# Refining a minibinder against NADH-quinone oxidoreductase

The target is NADH-quinone oxidoreductase from Bacteroidota, possibly a single domain of it.

Target sequence: MTNDVLKIKLAELLPAATFEEGTEWITIQLSPQDFSTSMQLLYRDDLLSMNYLFCLTCVDWKTHLTMVYHLTSTTHRCPLVIKVKLENTKPEIETVSHFWKTAIFHEREVYEMFGVNFLNHPDLRLLILPDGWEGKNPMRKDFEDPVNMIKL

Starting binder: GALELLKLLMLLKRIVRIILLFFRRVFGAKSAFFQAAFRLYRNIWKLEQDVLAKQDDDDDDDDRRRRRR

Structure prediction before any mutation:
Amino acid sequence: MTNDVLKIKLAELLPAATFEEGTEWITIQLSPQDFSTSMQLLYRDDLLSMNYLFCLTCVDWKTHLTMVYHLTSTTHRCPLVIKVKLENTKPEIETVSHFWKTAIFHEREVYEMFGVNFLNHPDLRLLILPDGWEGKNPMRKDFEDPVNMIKL
Amino acid sequence: GALELLKLLMLLKRIVRIILLFFRRVFGAKSAFFQAAFRLYRNIWKLEQDVLAKQDDDDDDDDRRRRRR
Repeated sequence: MTNDVLKIKLAELLPAATFEEGTEWITIQLSPQDFSTSMQLLYRDDLLSMNYLFCLTCVDWKTHLTMVYHLTSTTHRCPLVIKVKLENTKPEIETVSHFWKTAIFHEREVYEMFGVNFLNHPDLRLLILPDGWEGKNPMRKDFEDPVNMIKL
Repeated sequence: GALELLKLLMLLKRIVRIILLFFRRVFGAKSAFFQAAFRLYRNIWKLEQDVLAKQDDDDDDDDRRRRRR
């Protein structure tokens, strides 16, 4: 599988997806509305064989959050990057943990660090942070630096 | 390049997360051990964000930031 073949297949499978130009890995943007259906289609497509989610993370741009998902196939090994823009006020997105079980852990991590609410997650709660840190979201740009936690 | 750095950061984040869970269990979240490891963990996330932001060629974010600077 080459990037050119992947791009053709994605254009057919996900007509609402927007491709980013000049990226080394094929990168698409999806709306939050199209996200759940699109991820299901990506998971189920036998030709794409996107069976490995190897990165699930979030970027805080101050004005919004961007969810970033990295998929590949254990057979063809062509990576796919998916980006979804979320509002920074009460950000939410559908879980992908029903398709890629590793997402259970990664979504809890993003939940606690950025405050993204993963809808229909089987067990969304703090992972690393101590009790009482719900909503503090130490990776958000409006968070006080954790170095200052010790000073007080 | 940038893709290789991103792969390294993803691996480091996984390793430090395991250390954090161990330090939390053994020494507690208020311990200097946990707090130091947490600062490292957060710095890895910041570097990851910086790498991902540099690879974003989408005009809607970059154009606004560049014009303000």

All structures and binding outcomes here are computed predictions, not experimental measurements.

## Round 1: L3K

L3K appears to have essentially no effect on predicted binding. Like leucine, the lysine rests against target E24 and W25, and it adds a salt bridge to E24. Such a bridge may be worth little when water competes for both charges. The parent sequence stays.

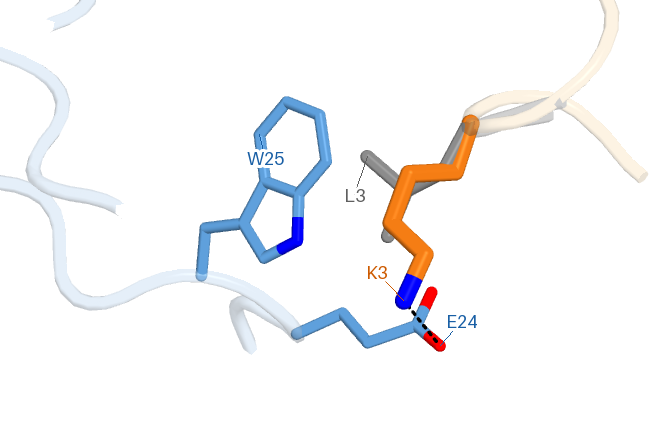
L3K beside target E24 and W25, with the old side chain gray, the new one orange and target residues blue. In every panel, a dashed line is a polar contact in that particular model; the description keeps to bonds found in a majority of the models.

## Round 2: R17H/L21W/K46W

Relative to the parent sequence, R17H/L21W/K46W seems to disfavor complex formation in the model and is dropped. Histidine, shorter than arginine and mostly uncharged, loses the salt bridge to target E109. Binder W21 only grazes target I128, which leucine lay against, while W46 keeps lysine's contact with target M139. The lost bridge and looser packing are both plausible causes.

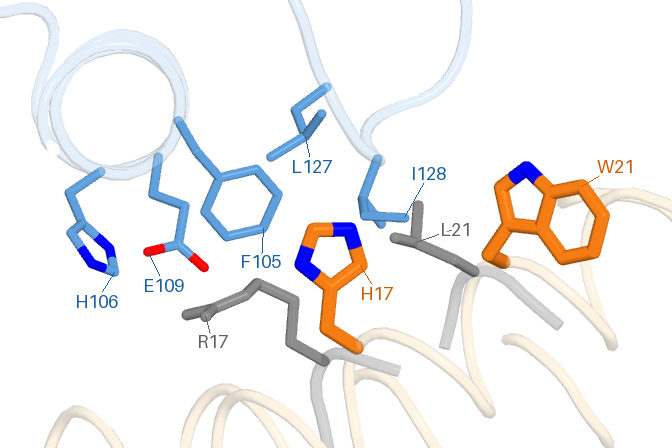
R17H/L21W near target E109, L127 and I128.

## Round 3: R17F/L20K/D61R

R17F/L20K/D61R is predicted to be strongly detrimental to binding and is rejected. No reliable complex emerges, so only the old contacts offer clues. Phenylalanine cannot replace the salt bridge from binder R17 to target E109, and L20K puts a charge where leucine covered target I128. Binder D61 had no stable contact to lose.

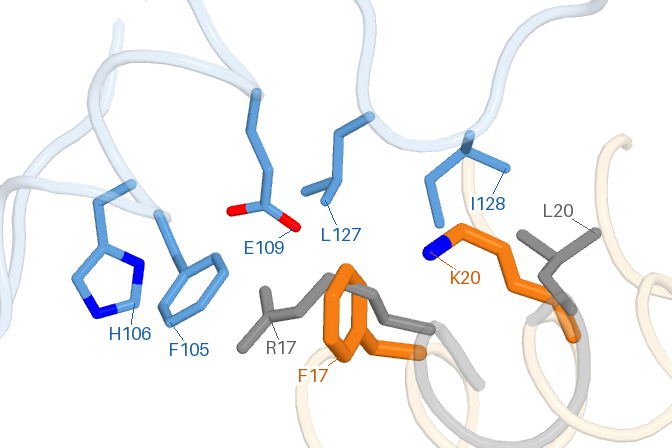
R17F/L20K with target E109, L127 and I128.

## Round 4: L21E/Q35M/E48D

L21E/Q35M/E48D gives a predicted affinity loss and is discarded. Binder position 21 lets go of target I128, a hydrophobic partner ill suited to glutamate, and position 35 leaves target M149 and I150. Aspartate, one carbon shorter than glutamate, loses the hydrogen bond from position 48 to target T57. Any of the three could contribute.

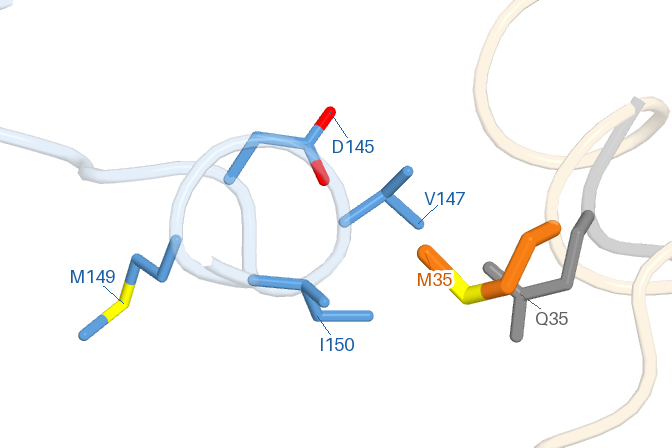
Q35M near target M149 and I150.

## Round 5: R42H/Q55H/D56E

R42H/Q55H/D56E appears to leave predicted binding about the same, so the parent sequence stands. Binder H42 keeps arginine's hydrogen bond to the target P138 backbone but trades packing on P146 for P138. Binder E56 gains a salt bridge to target K83 while remaining near the like-charged E20. Position 55 loses only a glancing contact with target T23.

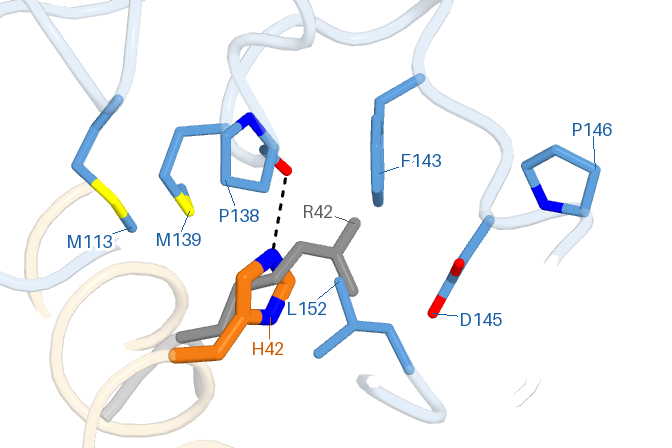
R42H among target P138, M139 and P146.

## Round 6: R42Y

Relative to the parent sequence, R42Y seems to favor complex formation in the model, and it is carried forward. Tyrosine preserves the hydrogen bond to the target P138 backbone and the contacts with M139 and P146, and also packs against P138. A broad ring tipped with a hydroxyl probably suits this patch by covering nonpolar surface while satisfying the backbone. Other contacts shift too, with binder R14 gaining a hydrogen bond to the target F54 backbone.

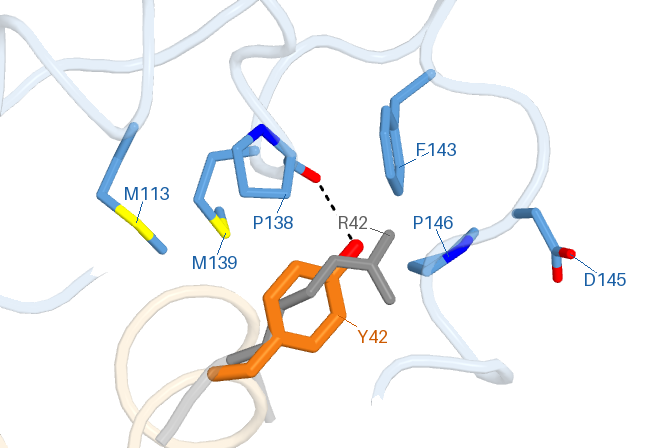
R42Y among target P138, M139 and P146.

## Round 7: Q35M/Y42F/D56K

Q35M/Y42F/D56K is predicted to be detrimental to binding and is not kept. Each substitution removes a polar interaction. Binder M35 loses glutamine's hydrogen bond to the target I150 backbone, and F42, lacking a hydroxyl, loses the one to target P138. Binder D56 had come to pair with target K83, whereas lysine sits near the like-charged target K85. Their separate costs are unknown.

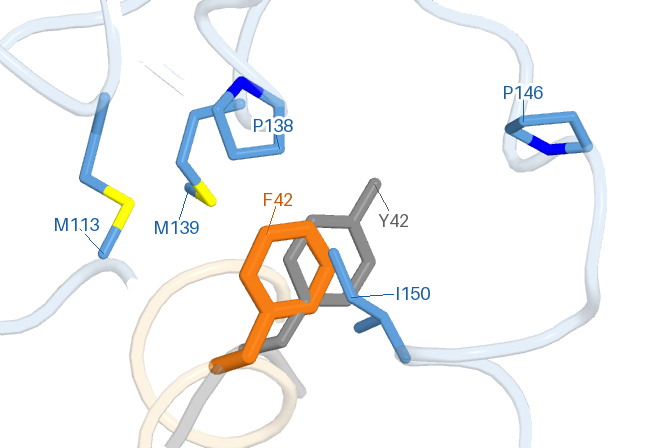
Y42F with target P138, M139, P146 and I150.

## Round 8: R17K/W45F/R64G

R17K/W45F/R64G leaves predicted affinity roughly level, and the parent sequence is retained. Binder K17 preserves the salt bridge to target E109, consistent with charge being what matters there. Phenylalanine at 45 touches the same target residues as tryptophan: E109, M113, F114 and M139. Position 64 has no lasting contact either way. Elsewhere, binder K13 gains a bridge to target E109, while binder E48 loses target T57.

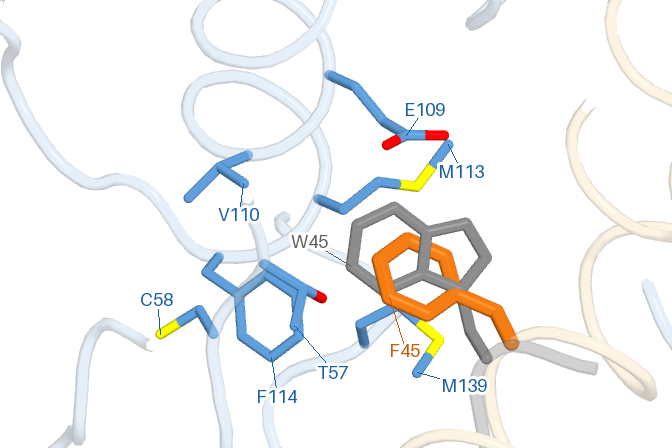
W45F among target E109, M113, F114 and M139.

## Round 9: M10L/R24K/F34Y

M10L/R24K/F34Y appears to impair predicted binding and is set aside. Leucine at 10 still lies against target F54 and C55 but misses H70, which the longer methionine reached. Binder K24 retains arginine's hydrogen bonds to the target I128 and L129 backbone, and binder Y34 trades packing on I128 for a backbone hydrogen bond and contact with P130. Binder R14 also loses its bond to target F54, so the cost may lie around position 10.

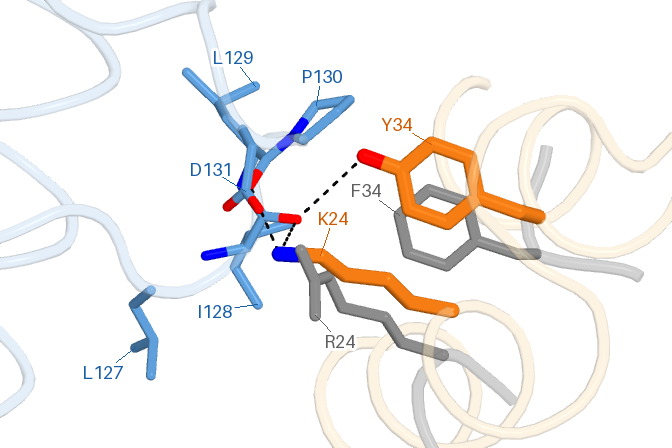
R24K/F34Y along target L127 to D131.

## Round 10: L6H/W45F/R69Q

Relative to the parent sequence, L6H/W45F/R69Q seems to favor the modelled complex, and all three substitutions are adopted. Leucine at 6 only brushed target H70, whereas histidine hydrogen-bonds to it. Binder F45 again keeps tryptophan's partners, and binder K13 again bridges to target E109. Position 69 stays clear of the target. Since W45F also appeared in a neutral round, the new hydrogen bond is an attractive explanation, though it is not isolated.

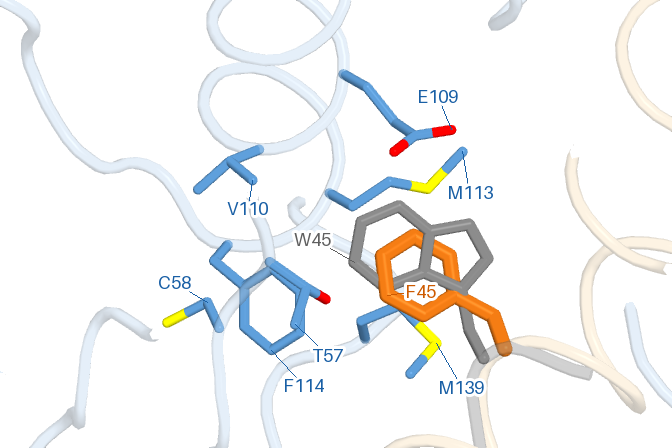
W45F with target E109, M113, F114 and M139.

## Round 11: L3F/K46L/D56F

L3F/K46L/D56F is predicted to be detrimental to binding and is dropped. The new side chains at 3 and 46 find only their old target partners, E24 and W25 for one and M139 for the other. Binder F56 packs against target W61, V68 and K83 but gives up the salt bridge to K83, and binder E48 loses its hydrogen bond to target T57. The added nonpolar contact apparently fails to repay these polar losses.

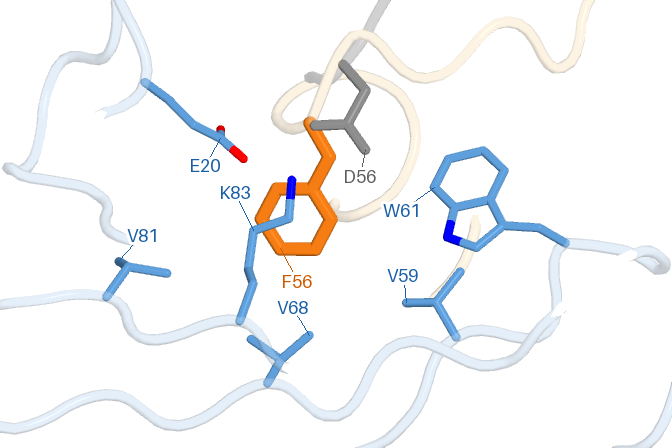
D56F near target W61, V68 and K83.

## Round 12: R66Q

R66Q brings no clear change in predicted affinity and is not taken up. Neither arginine nor glutamine makes a lasting target contact from this spot in the binder's charged tail, which probably explains the indifference.

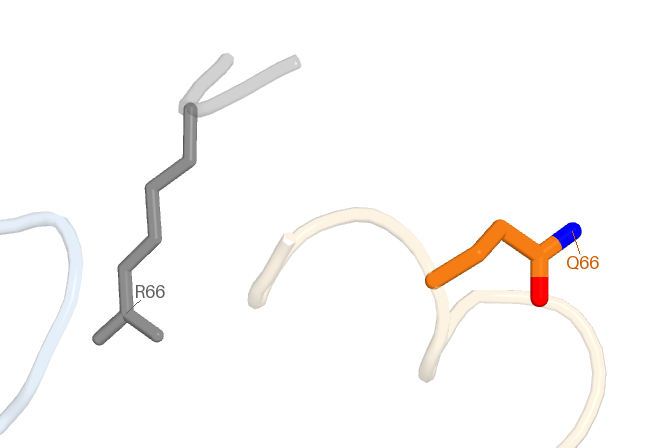
R66Q with the old binder laid onto the new pose and no target residue close enough to draw.

## Round 13: R24K/E48Q/R68D

R24K/E48Q/R68D appears to improve predicted binding and becomes the parent sequence. Arginine at 24 had by now drifted to only faint contact with the target loop. Lysine hydrogen-bonds to the backbone of target L127, I128 and L129 and packs against I128. Binder Q48 keeps the hydrogen bond to target T57 without a charge, and position 68 remains out of contact. Regaining the loop may explain the improvement, but R24K was also part of round 9's loss, so it guarantees nothing.

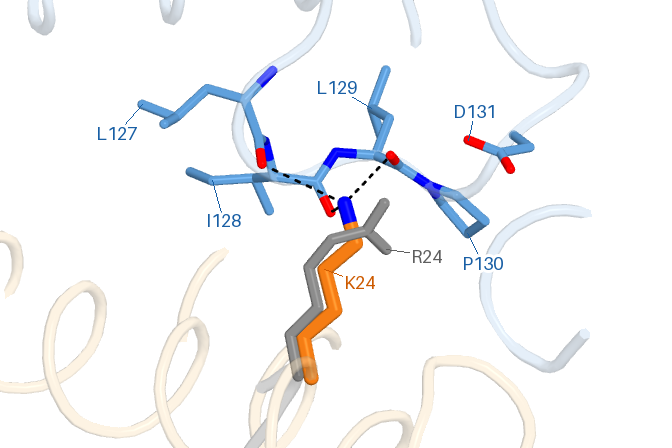
R24K along target L127, I128 and L129.

## Round 14: F45A/L52Y/D56E

Relative to the parent sequence, F45A/L52Y/D56E seems to disfavor complex formation in the model and is rejected. Alanine at 45 keeps only target M139, abandoning E109, M113 and F114 and probably leaving a gap. Binder Y52 adds target T57 and V68 to leucine's contact with V59, while binder E56 has the same partners as aspartate. Losing the ring at 45 is a likely cost, though the bulkier residue at 52 may contribute.

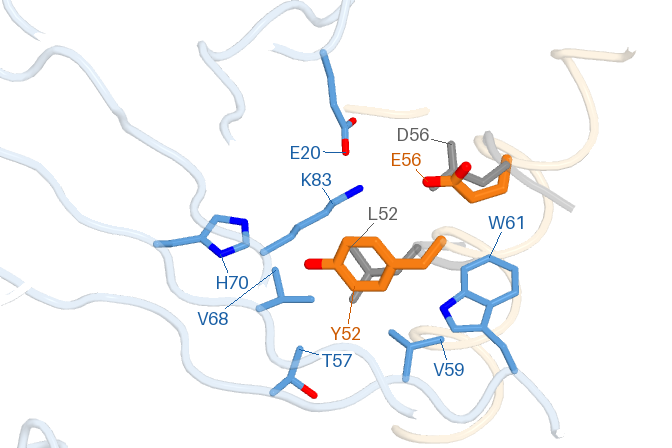
L52Y/D56E near target T57, V59, W61, V68 and K83.

## Round 15: L52H

L52H is predicted to be strongly detrimental to binding, so leucine stays. Both side chains lie against target V59, and the contacts alone do not explain so large a drop. One inference, compatible with the previous round, is that this nonpolar spot suits an aliphatic side chain better than a ring bearing polar atoms.

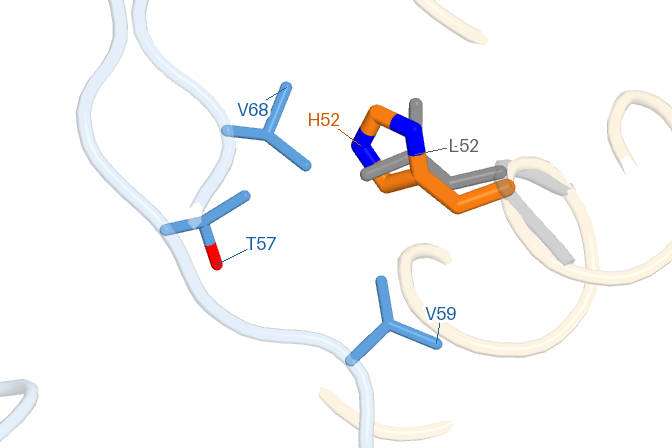
L52H beside target T57, V59 and V68.

## Round 16: F38V/R39L/A53Y

F38V/R39L/A53Y gives a large predicted affinity loss and is discarded, with no dependable model of the complex. In the parent sequence, binder F38 spans target M113, I128, L129 and I150, a reach valine is unlikely to match. Binder A53 sits against target W61, where tyrosine may not fit, while binder R39 only skims target I150. Both underfilling and crowding are possible.

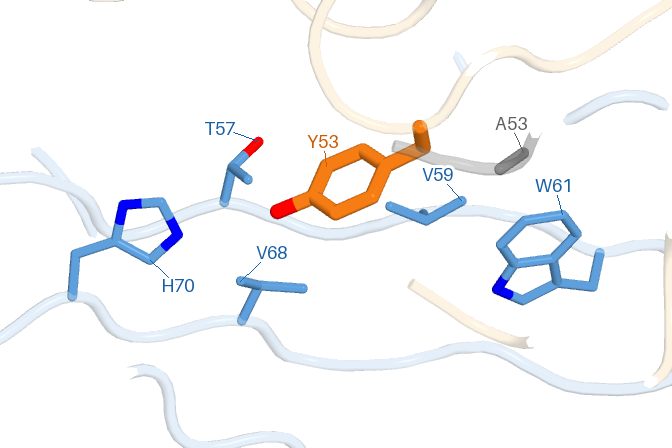
A53Y near target V59, W61 and V68.

## Round 17: E4R/F34Y/D59A

E4R/F34Y/D59A appears to have little effect on predicted binding, and the parent sequence is unchanged. Binder Y34 turns phenylalanine's faint contacts into a hydrogen bond to the target I128 backbone and packing on P130. Position 4 stays off the target, and binder A59 just grazes target E21. As in round 1, an extra polar contact need not bring a net gain.

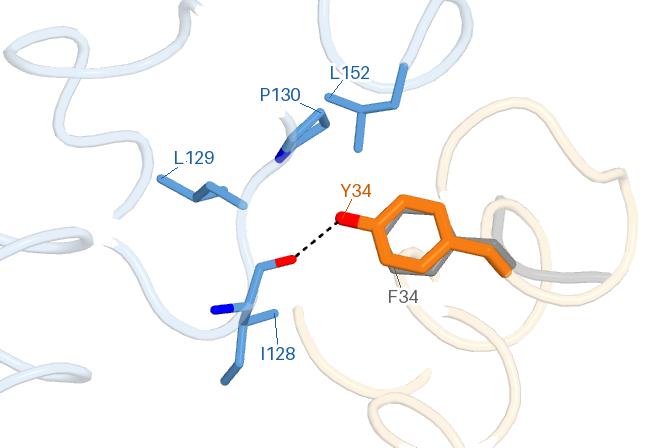
F34Y beside target I128, L129 and P130.

## The resulting design

The best design comes from round 13 and carries L6H/R24K/R42Y/W45F/E48Q/R68D/R69Q. It is predicted to bind far better than the starting binder, with a confidently modelled interface.

Final sequence: GALELHKLLMLLKRIVRIILLFFKRVFGAKSAFFQAAFRLYYNIFKLQQDVLAKQDDDDDDDDRRRRDQ

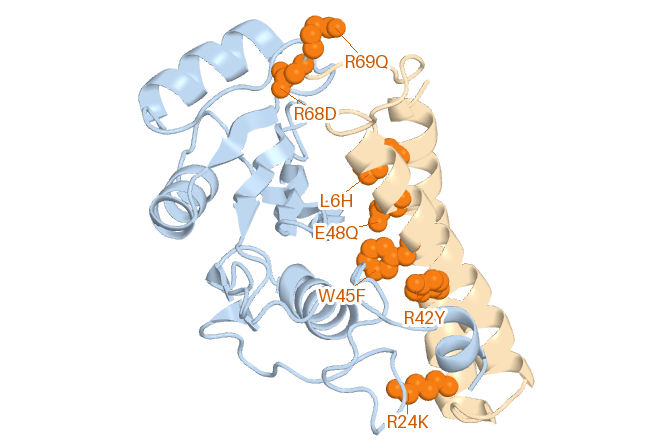
The final complex, with the target pale blue, the binder pale orange and side chains that differ from the start as orange spheres.

## What this target wants

The predictions favor a hydrophobic center on the binder's second helix, with F38 and an aromatic residue at 45 covering target M113 and its neighbors. The clearest single-substitution evidence supports tyrosine at 42, which both packs and hydrogen-bonds at target P138, and leucine at 52 against target V59. A small residue at 53 probably suits target W61.

On the first helix, the predictions favor methionine at 10 against target F54, C55 and H70, a positive charge at 17 for target E109, and leucines at 20 and 21 over target I128. Polar anchors complete the interface: binder H6 to target H70, binder K24 to the backbone of target L127 to L129, binder Q48 to target T57, and an acidic residue at 56 to target K83. These preferences are less certain because they come from combined substitutions.

The predictions argue against shrinking the central aromatics, placing polar rings at 52, swapping the leucines over target I128 for charged residues, or trading polar anchors for hydrophobic side chains. They give little reason to tune the far end of the binder's tail, which makes no lasting contact with the target.